# Editing a minibinder against a MerR family regulator

Let's begin with the surface the binder covers. It is a mostly helical patch on a MerR family transcriptional regulator from Lactobacillaceae, where tyrosines, methionines and leucines lie among positively charged side chains. Our binder has 68 residues.

Here is the target: MGLTISDAANDTGIPITTIRYYDKMGLLPFLARDDNSHRHFSRDDIGMLELINCLKCTGMPLAKIRQFIEMYEAGDSTLPARLALVKQQKKDIEARIAQDQAYLAKVDCKIEIYQKAVDEAELTSKK

And here is the starting binder: GPAWMTGRQRRMLRYMRRGYRRVRRDPDASPAKRRFVRLFRRFLRTGSREVFEAIEEHLWRHNLPDIL

Predicted structure:
Amino acid sequence: MGLTISDAANDTGIPITTIRYYDKMGLLPFLARDDNSHRHFSRDDIGMLELINCLKCTGMPLAKIRQFIEMYEAGDSTLPARLALVKQQKKDIEARIAQDQAYLAKVDCKIEIYQKAVDEAELTSKK
Amino acid sequence: GPAWMTGRQRRMLRYMRRGYRRVRRDPDASPAKRRFVRLFRRFLRTGSREVFEAIEEHLWRHNLPDIL
């Protein structure tokens, strides 16, 4: 028995409007409809939603996500290629984390400089 | 629509057209929404697959599902 779109949104934390958007973009190729044209999400559909959202939020362009979905539609023979694509995304995320950590260190230095300036200004104004 | 378009792309075009009509008349539209309007006009002039795909990437990159 498949989940409703509301249940899928609750389970994944993805807004209903975003789930509809992924469906409209053709990224849920096996998503079923019931007799009333309501969407029904299988366990595989929930997993795919979570993956698509993660890949999108980490900056993967739509063209690459479509390549992933084409491989997914082609079946288990593409599992190694799908693994490689997700591994590459992991590396890209790790590089961004390292860069953001470097930026954080620079911001910390600026905070120290301005904190000293504020402290000095307050001391002279309290005289 | 152009012969190269799939059924999914034709449905997406209908959604884009509705969004275009709404956004082009919105004086408070964000720069990303205004770029959508410019790209959609270019698609209407050209029927270009590459322009259509550029619109899809733009909507994707800028989190513009509310246009559709």

Every structure and every change in binding here is computed, and none is measured. We compare each variant with the baseline, the best design so far.

## Tyr15Phe + Glu56Trp + Glu57Val

In predicted binding, this variant is severely impaired, and it has no reliable pose. In the baseline, Tyr15 in binder helix 1 rests on target Lys24. In helix 3, Glu56 touches target Met25 and Leu62 and forms a salt bridge with Arg66, while Glu57 hydrogen-bonds to the target backbone at Leu62 and Ala63. Tryptophan and valine cannot replace those carboxylates, a likely cost.

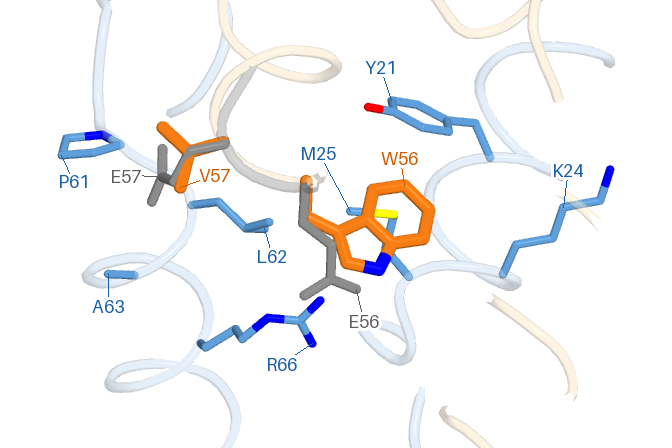
Glu56Trp + Glu57Val laid onto the earlier pose near target Met25, Leu62, Ala63 and Arg66, with old side chains gray, new ones orange and target residues blue. These views use one predicted model apiece and draw its polar contacts as dashes; some don't hold up in repeat predictions, and the text doesn't count them.

## Gln9Glu + Asn63Thr

With these edits in place, predicted binding rises, and we carry both forward. Position 9, in binder helix 1, has no lasting target contact before or after. Position 63, in the binder's tail, hydrogen-bonds to target Lys56 as either asparagine or threonine. So the contacts don't explain the gain.

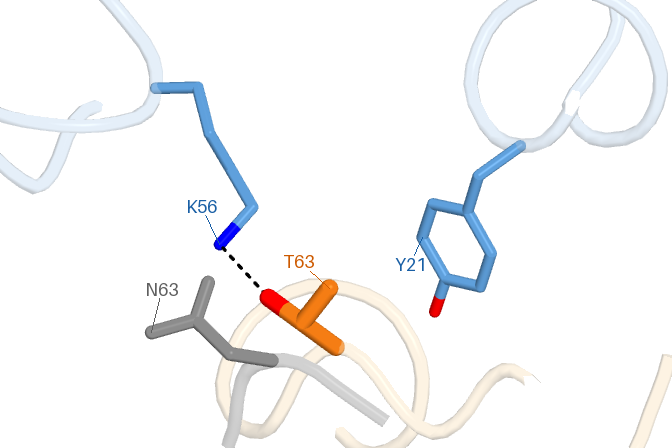
Asn63Thr beside target Tyr21 and Lys56.

## Glu56Asp + Glu57Gln

This binder is predicted to fall far short of the baseline. The edits look mild, yet no convincing pose emerges. Aspartate keeps the charge but may be too short to reach target Arg66. Glutamine keeps the length but loses the charge that probably suits the backbone amides of target Leu62 and Ala63.

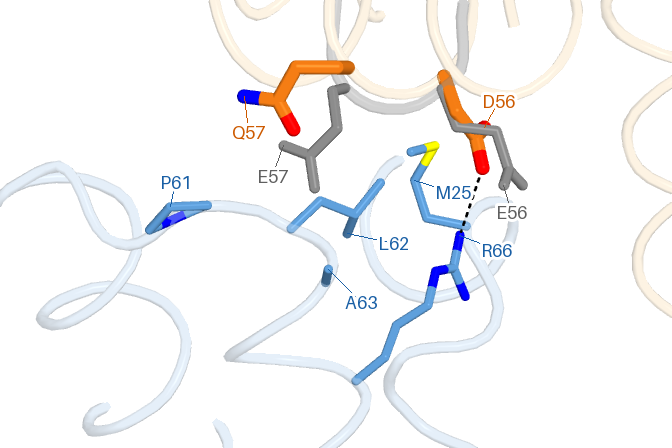
Glu56Asp + Glu57Gln with target Pro61, Leu62, Ala63 and Arg66.

## Arg8Phe + Pro65Met

Here the prediction is a probable improvement, and both edits join the baseline. Arg8, in binder helix 1, touches target Gly26 but puts a positive charge near target Arg66. Phenylalanine removes that charge and lies against target Met25, Gly26 and Arg66. In the binder's tail, Met65 keeps proline's contact with target Tyr21 and also reaches Thr18. Either edit could be helping.

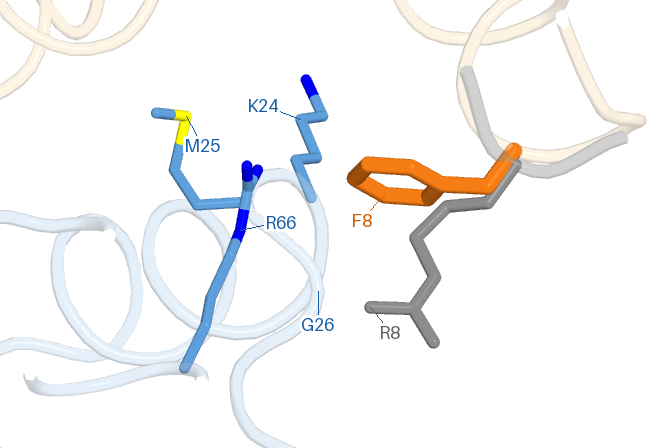
Arg8Phe with target Lys24, Met25, Gly26 and Arg66.

## Trp60Val + Leu68Asn

As modelled, this variant may well bind far less tightly than the baseline, and its placement is uncertain. Consider what Trp60 does from binder helix 3. It nestles among target residues including Tyr21, Tyr22, Leu27, Leu62 and Ile65, and hydrogen-bonds to the backbone of target Met60. Valine would leave much of that pocket empty. At the binder's tip, asparagine also replaces a leucine resting on target Tyr21 and Met25.

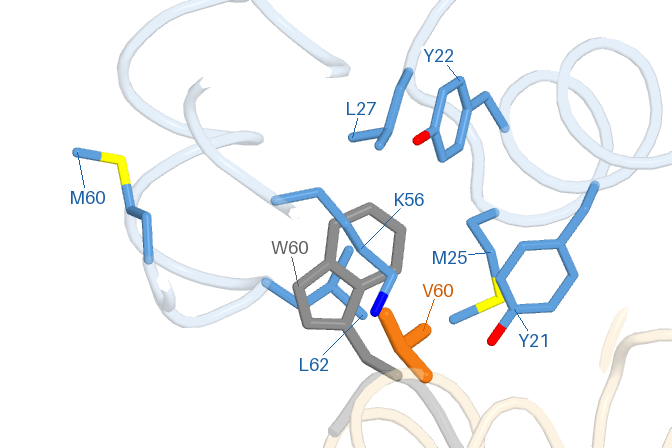
Trp60Val laid onto the earlier pose among target Tyr21, Tyr22, Leu27, Met60 and Leu62.

## Met12Leu + Glu56Asn + Leu59Tyr

The predicted consequence is greatly weakened binding, with no dependable pose. In the baseline, Met12 in helix 1 touches target Met25, and the backbone of Leu59 in helix 3 hydrogen-bonds to target Tyr21. Reshaping either could matter, and neutral Asn56 cannot keep the salt bridge to target Arg66.

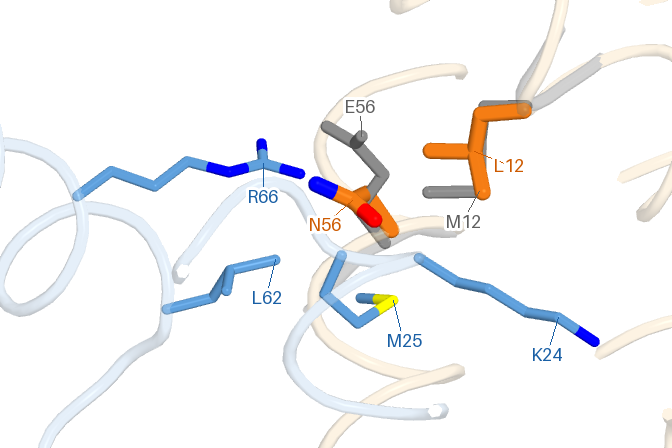
Met12Leu + Glu56Asn laid onto the earlier pose near target Met25, Leu62 and Arg66.

## Phe8Ile + Tyr15Phe

As for binding, this variant is predicted to be impaired. Binder Ile8 loses the ring's contacts with target Met25, Gly26 and Arg66. Position 15 still touches target Lys24 without its hydroxyl, and binder Leu68 now does too. That makes position 8 the likelier cause.

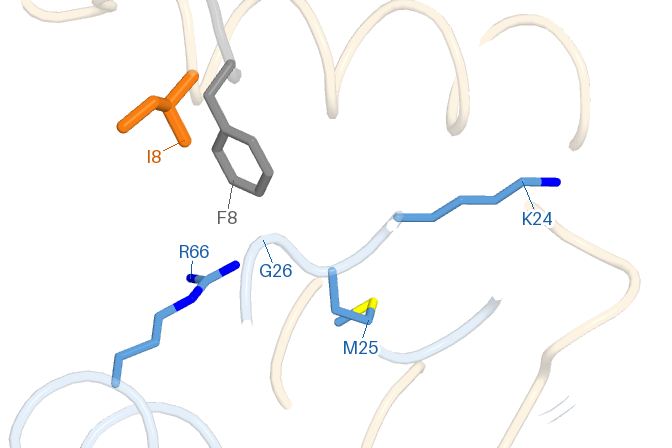
Phe8Ile with target Lys24, Met25, Gly26 and Arg66.

## Glu57Ser + Thr63Ser

With both serines in place, computed binding falls. Binder Ser57 gives up glutamate's contact with target Pro61 and Leu62, along with its hydrogen bonds to the target backbone. Binder Ser63 still hydrogen-bonds to target Lys56 but no longer leans on it. Both side chains may simply be too small.

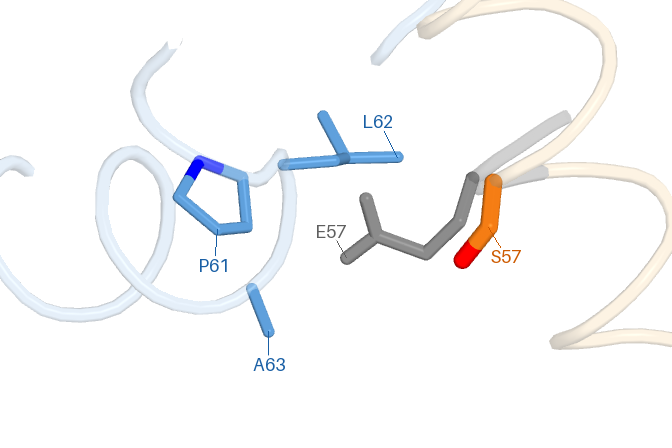
Glu57Ser beside target Pro61, Leu62 and Ala63.

## Tyr15Arg + Leu59Ile

This binder is predicted to outperform the baseline, so we keep both edits. Binder Arg15 touches target Lys24, as tyrosine does. Ile59 keeps its backbone hydrogen bond to target Tyr21 and adds contact with Met25, so its different branching may fit better. Elsewhere, binder Leu68 gains contact with target Lys24, and Phe8 loses touch with target Arg66.

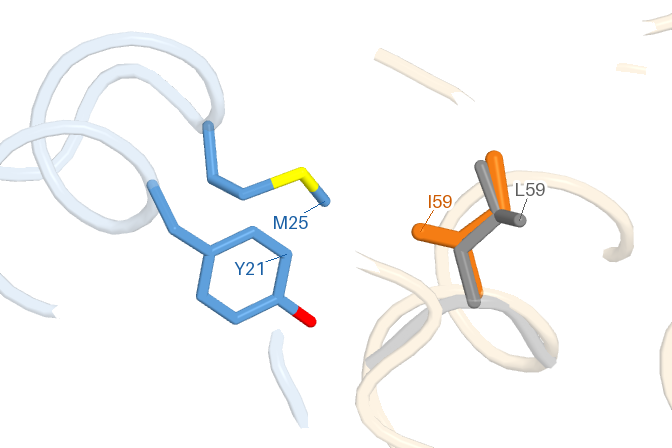
Leu59Ile beside target Tyr21 and Met25.

## Met12Ile + Ile59Val

On this target, the prediction is a probable impairment. Both binder positions let go of target Met25. Ile12 only grazes target Lys24 and Arg66, and Val59 keeps just its backbone hydrogen bond to target Tyr21. Binder Glu56 picks up target Leu62, apparently too little to compensate.

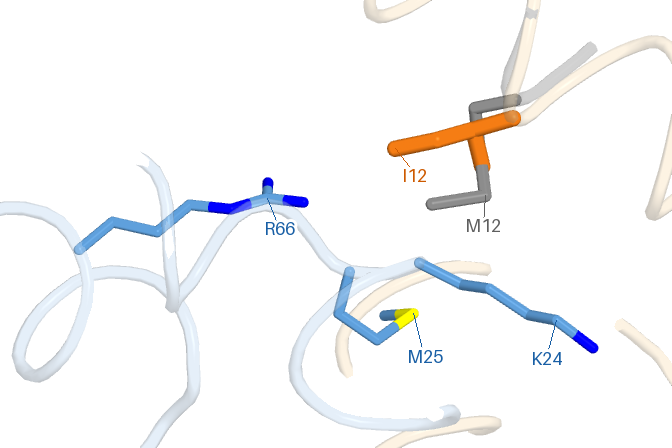
Met12Ile with target Lys24, Met25 and Arg66.

## Trp60Met + Leu68Met

By prediction, this variant may well bind much less tightly than the baseline, and no trustworthy pose appears. Methionine is hydrophobic, but it lacks tryptophan's broad ring and the NH that bonds to the backbone of target Met60. That is a plausible cause, though the binder's tip, against target Tyr21, Lys24 and Met25, changes too.

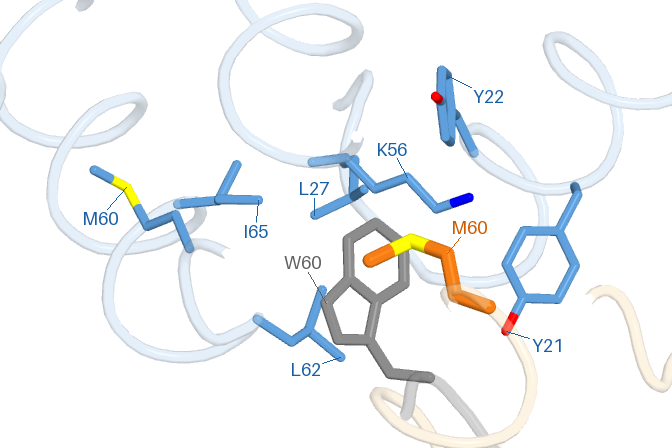
Trp60Met among target Tyr21, Tyr22, Leu27, Met60 and Ile65.

## Glu56His + Glu57Ile + Ile59Pro

The expected consequence is a large loss of binding, with the pose unresolved. The binder gives up the carboxylates facing target Arg66 and the backbone of Leu62 and Ala63. Proline may also distort helix 3 right beside binder Trp60. We cannot separate these effects.

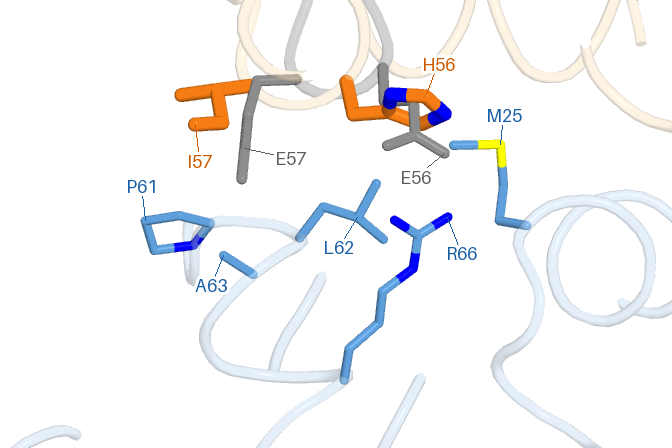
Glu56His + Glu57Ile laid onto the earlier pose near target Pro61, Leu62, Ala63 and Arg66.

## Phe8Trp + Glu56Asp

In modelled binding, this variant is heavily impaired, and it cannot be placed reliably. Tryptophan may be too bulky where binder Phe8 meets target Met25 and Gly26. But notice that both variants with Asp56 lose their pose, which suggests that the bridge to target Arg66 needs glutamate's reach.

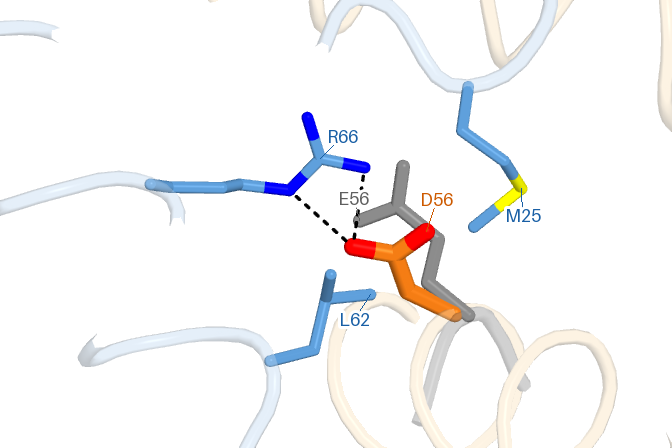
Glu56Asp with target Met25, Leu62 and Arg66.

## Leu64Ala + Leu68Lys

With these tail edits in place, predicted binding falls sharply. Binder Leu64 only brushes target Tyr21, whereas Leu68 covers target Tyr21, Lys24 and Met25. Neither replacement holds a contact, and target Lys24 may repel the new lysine. The loosening spreads: binder Ile59, Thr63 and Met65 lose interactions with target Met25, Lys56 and Tyr21, respectively.

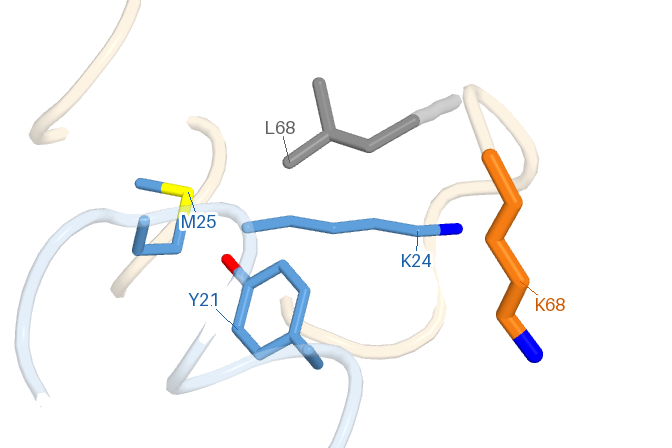
Leu68Lys with target Tyr21, Lys24 and Met25.

## Phe8Arg + Ile59Leu + Met65Ala

This binder is computed to underperform the baseline. Arg8 trades contact with target Met25 and Gly26 for a like charge near Arg66. Binder Leu59 loses target Met25, while Ala65 still touches target Tyr21. Around target Lys24, binder Arg15 brings its charge close and Leu68 loses its backbone hydrogen bond. Repulsion and looser packing probably both contribute.

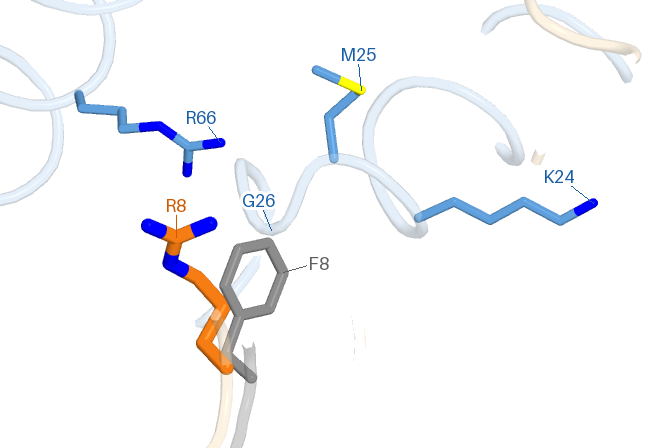
Phe8Arg with target Lys24, Met25, Gly26 and Arg66.

## Phe8Arg + Ile59Leu + Arg61Asp

The prediction is a probable impairment, and a large one. Binder positions 8 and 59 lose the same contacts, and Leu68 again loses its bond to target Lys24. In binder helix 3, Arg61 just skims target Lys56, and aspartate makes no stable contact. Arg61Asp thus seems costlier than Met65Ala, though so faint a contact doesn't explain why.

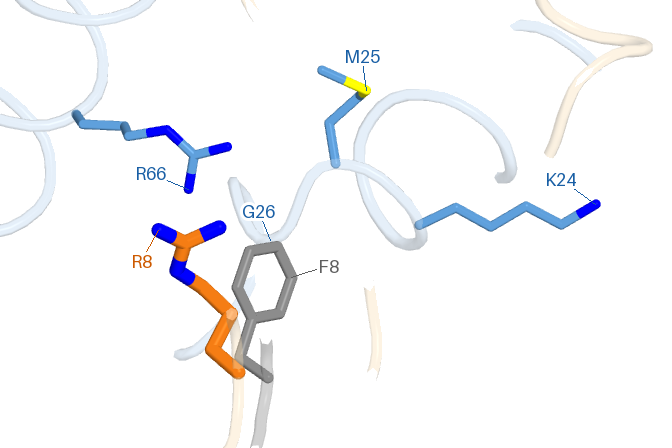
Phe8Arg near target Met25, Gly26 and Arg66.

## Thr63Phe + Leu64Tyr

As computed, this variant may well hold the target far less tightly than the baseline does. Binder Phe63 touches target Thr18 and Lys56, but loses threonine's hydrogen bond to Lys56 and its contact with Tyr21. Binder Tyr64 finds no steady partner. Binder Ile59 and Leu68 also come off target Met25, so the rings may be displacing the tail.

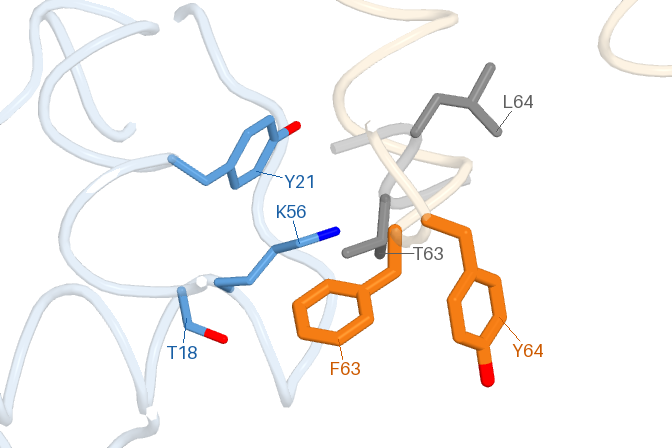
Thr63Phe + Leu64Tyr with target Thr18, Tyr21 and Lys56.

## Glu57Asp + Ile59Leu

The modelled consequence is weakened binding. Binder Asp57 keeps the charge, yet loses the contacts with target Pro61 and Leu62 and the bonds to the backbone of Leu62 and Ala63. Length appears to matter here. Binder Leu59 also loses target Met25, so the cost may be shared.

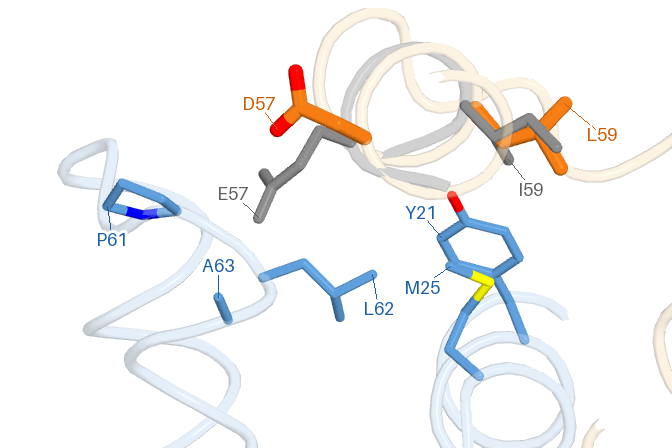
Glu57Asp + Ile59Leu with target Tyr21, Met25, Pro61, Leu62 and Ala63.

## Arg35Glu + Leu64Met + Leu68Ile

In predicted binding, this variant is improved, and we keep all three edits. Position 35, in binder helix 2, has no lasting target contact either way, and position 64 still only brushes target Tyr21. Binder Ile68 stays on target Tyr21 and Met25 and keeps its backbone bond to Lys24, though it no longer rests against that lysine. Binder Met65 regains target Thr18, which may help, but the contacts single out no edit.

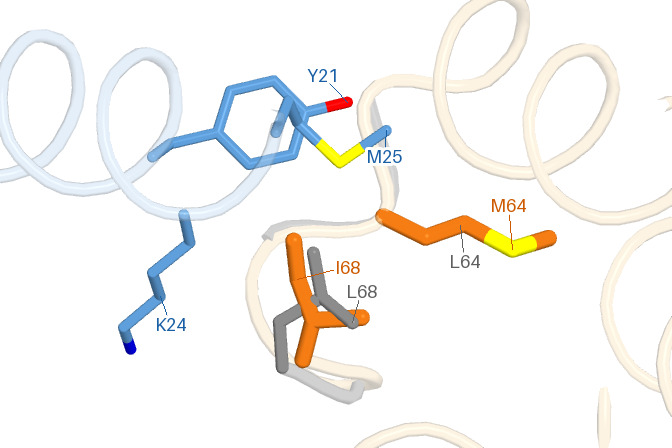
Leu64Met + Leu68Ile with target Tyr21, Lys24 and Met25.

## Arg8Phe + Gln9Glu + Tyr15Arg + Arg35Glu + Leu59Ile + Asn63Thr + Leu64Met + Pro65Met + Leu68Ile

That variant, with these accumulated edits, is our best overall. It is predicted to bind far better than the starting design, and its interface is modelled with confidence.

Here is its sequence: GPAWMTGFERRMLRRMRRGYRRVRRDPDASPAKREFVRLFRRFLRTGSREVFEAIEEHIWRHTMMDII

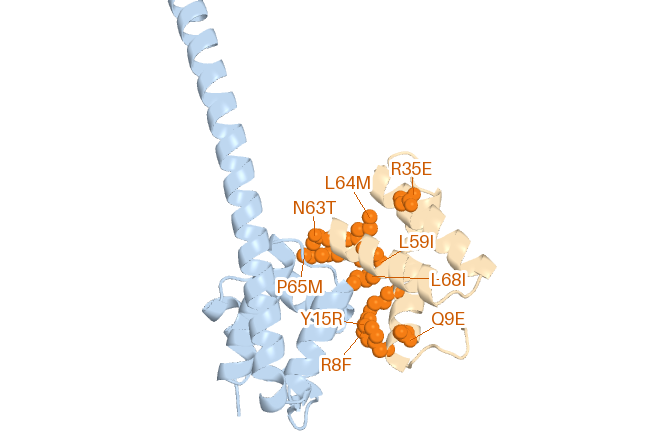
The whole final complex, with the target pale blue, the binder pale orange and side chains that differ from the start as orange spheres.

So what does this target want? The edits always come in groups, so our reading of each position is an inference. At the core, the predictions favor binder Trp60 in the hydrophobic pocket, Glu56 paired with target Arg66, and Glu57 reaching the backbone of target Leu62 and Ala63.

Around that core, they favor nonpolar cover for target Tyr21 and Met25: phenylalanine at binder position 8, methionine at 12 and 65, isoleucine at 59, and isoleucine or leucine at 68. At binder position 63, they favor a compact hydrogen-bonding partner for target Lys56, such as threonine.

They argue against shortening or neutralizing either core glutamate, shrinking the tryptophan, crowding binder positions 63 and 64 with rings, and putting positive charge at 8 or 68, beside the target's own Arg66 and Lys24.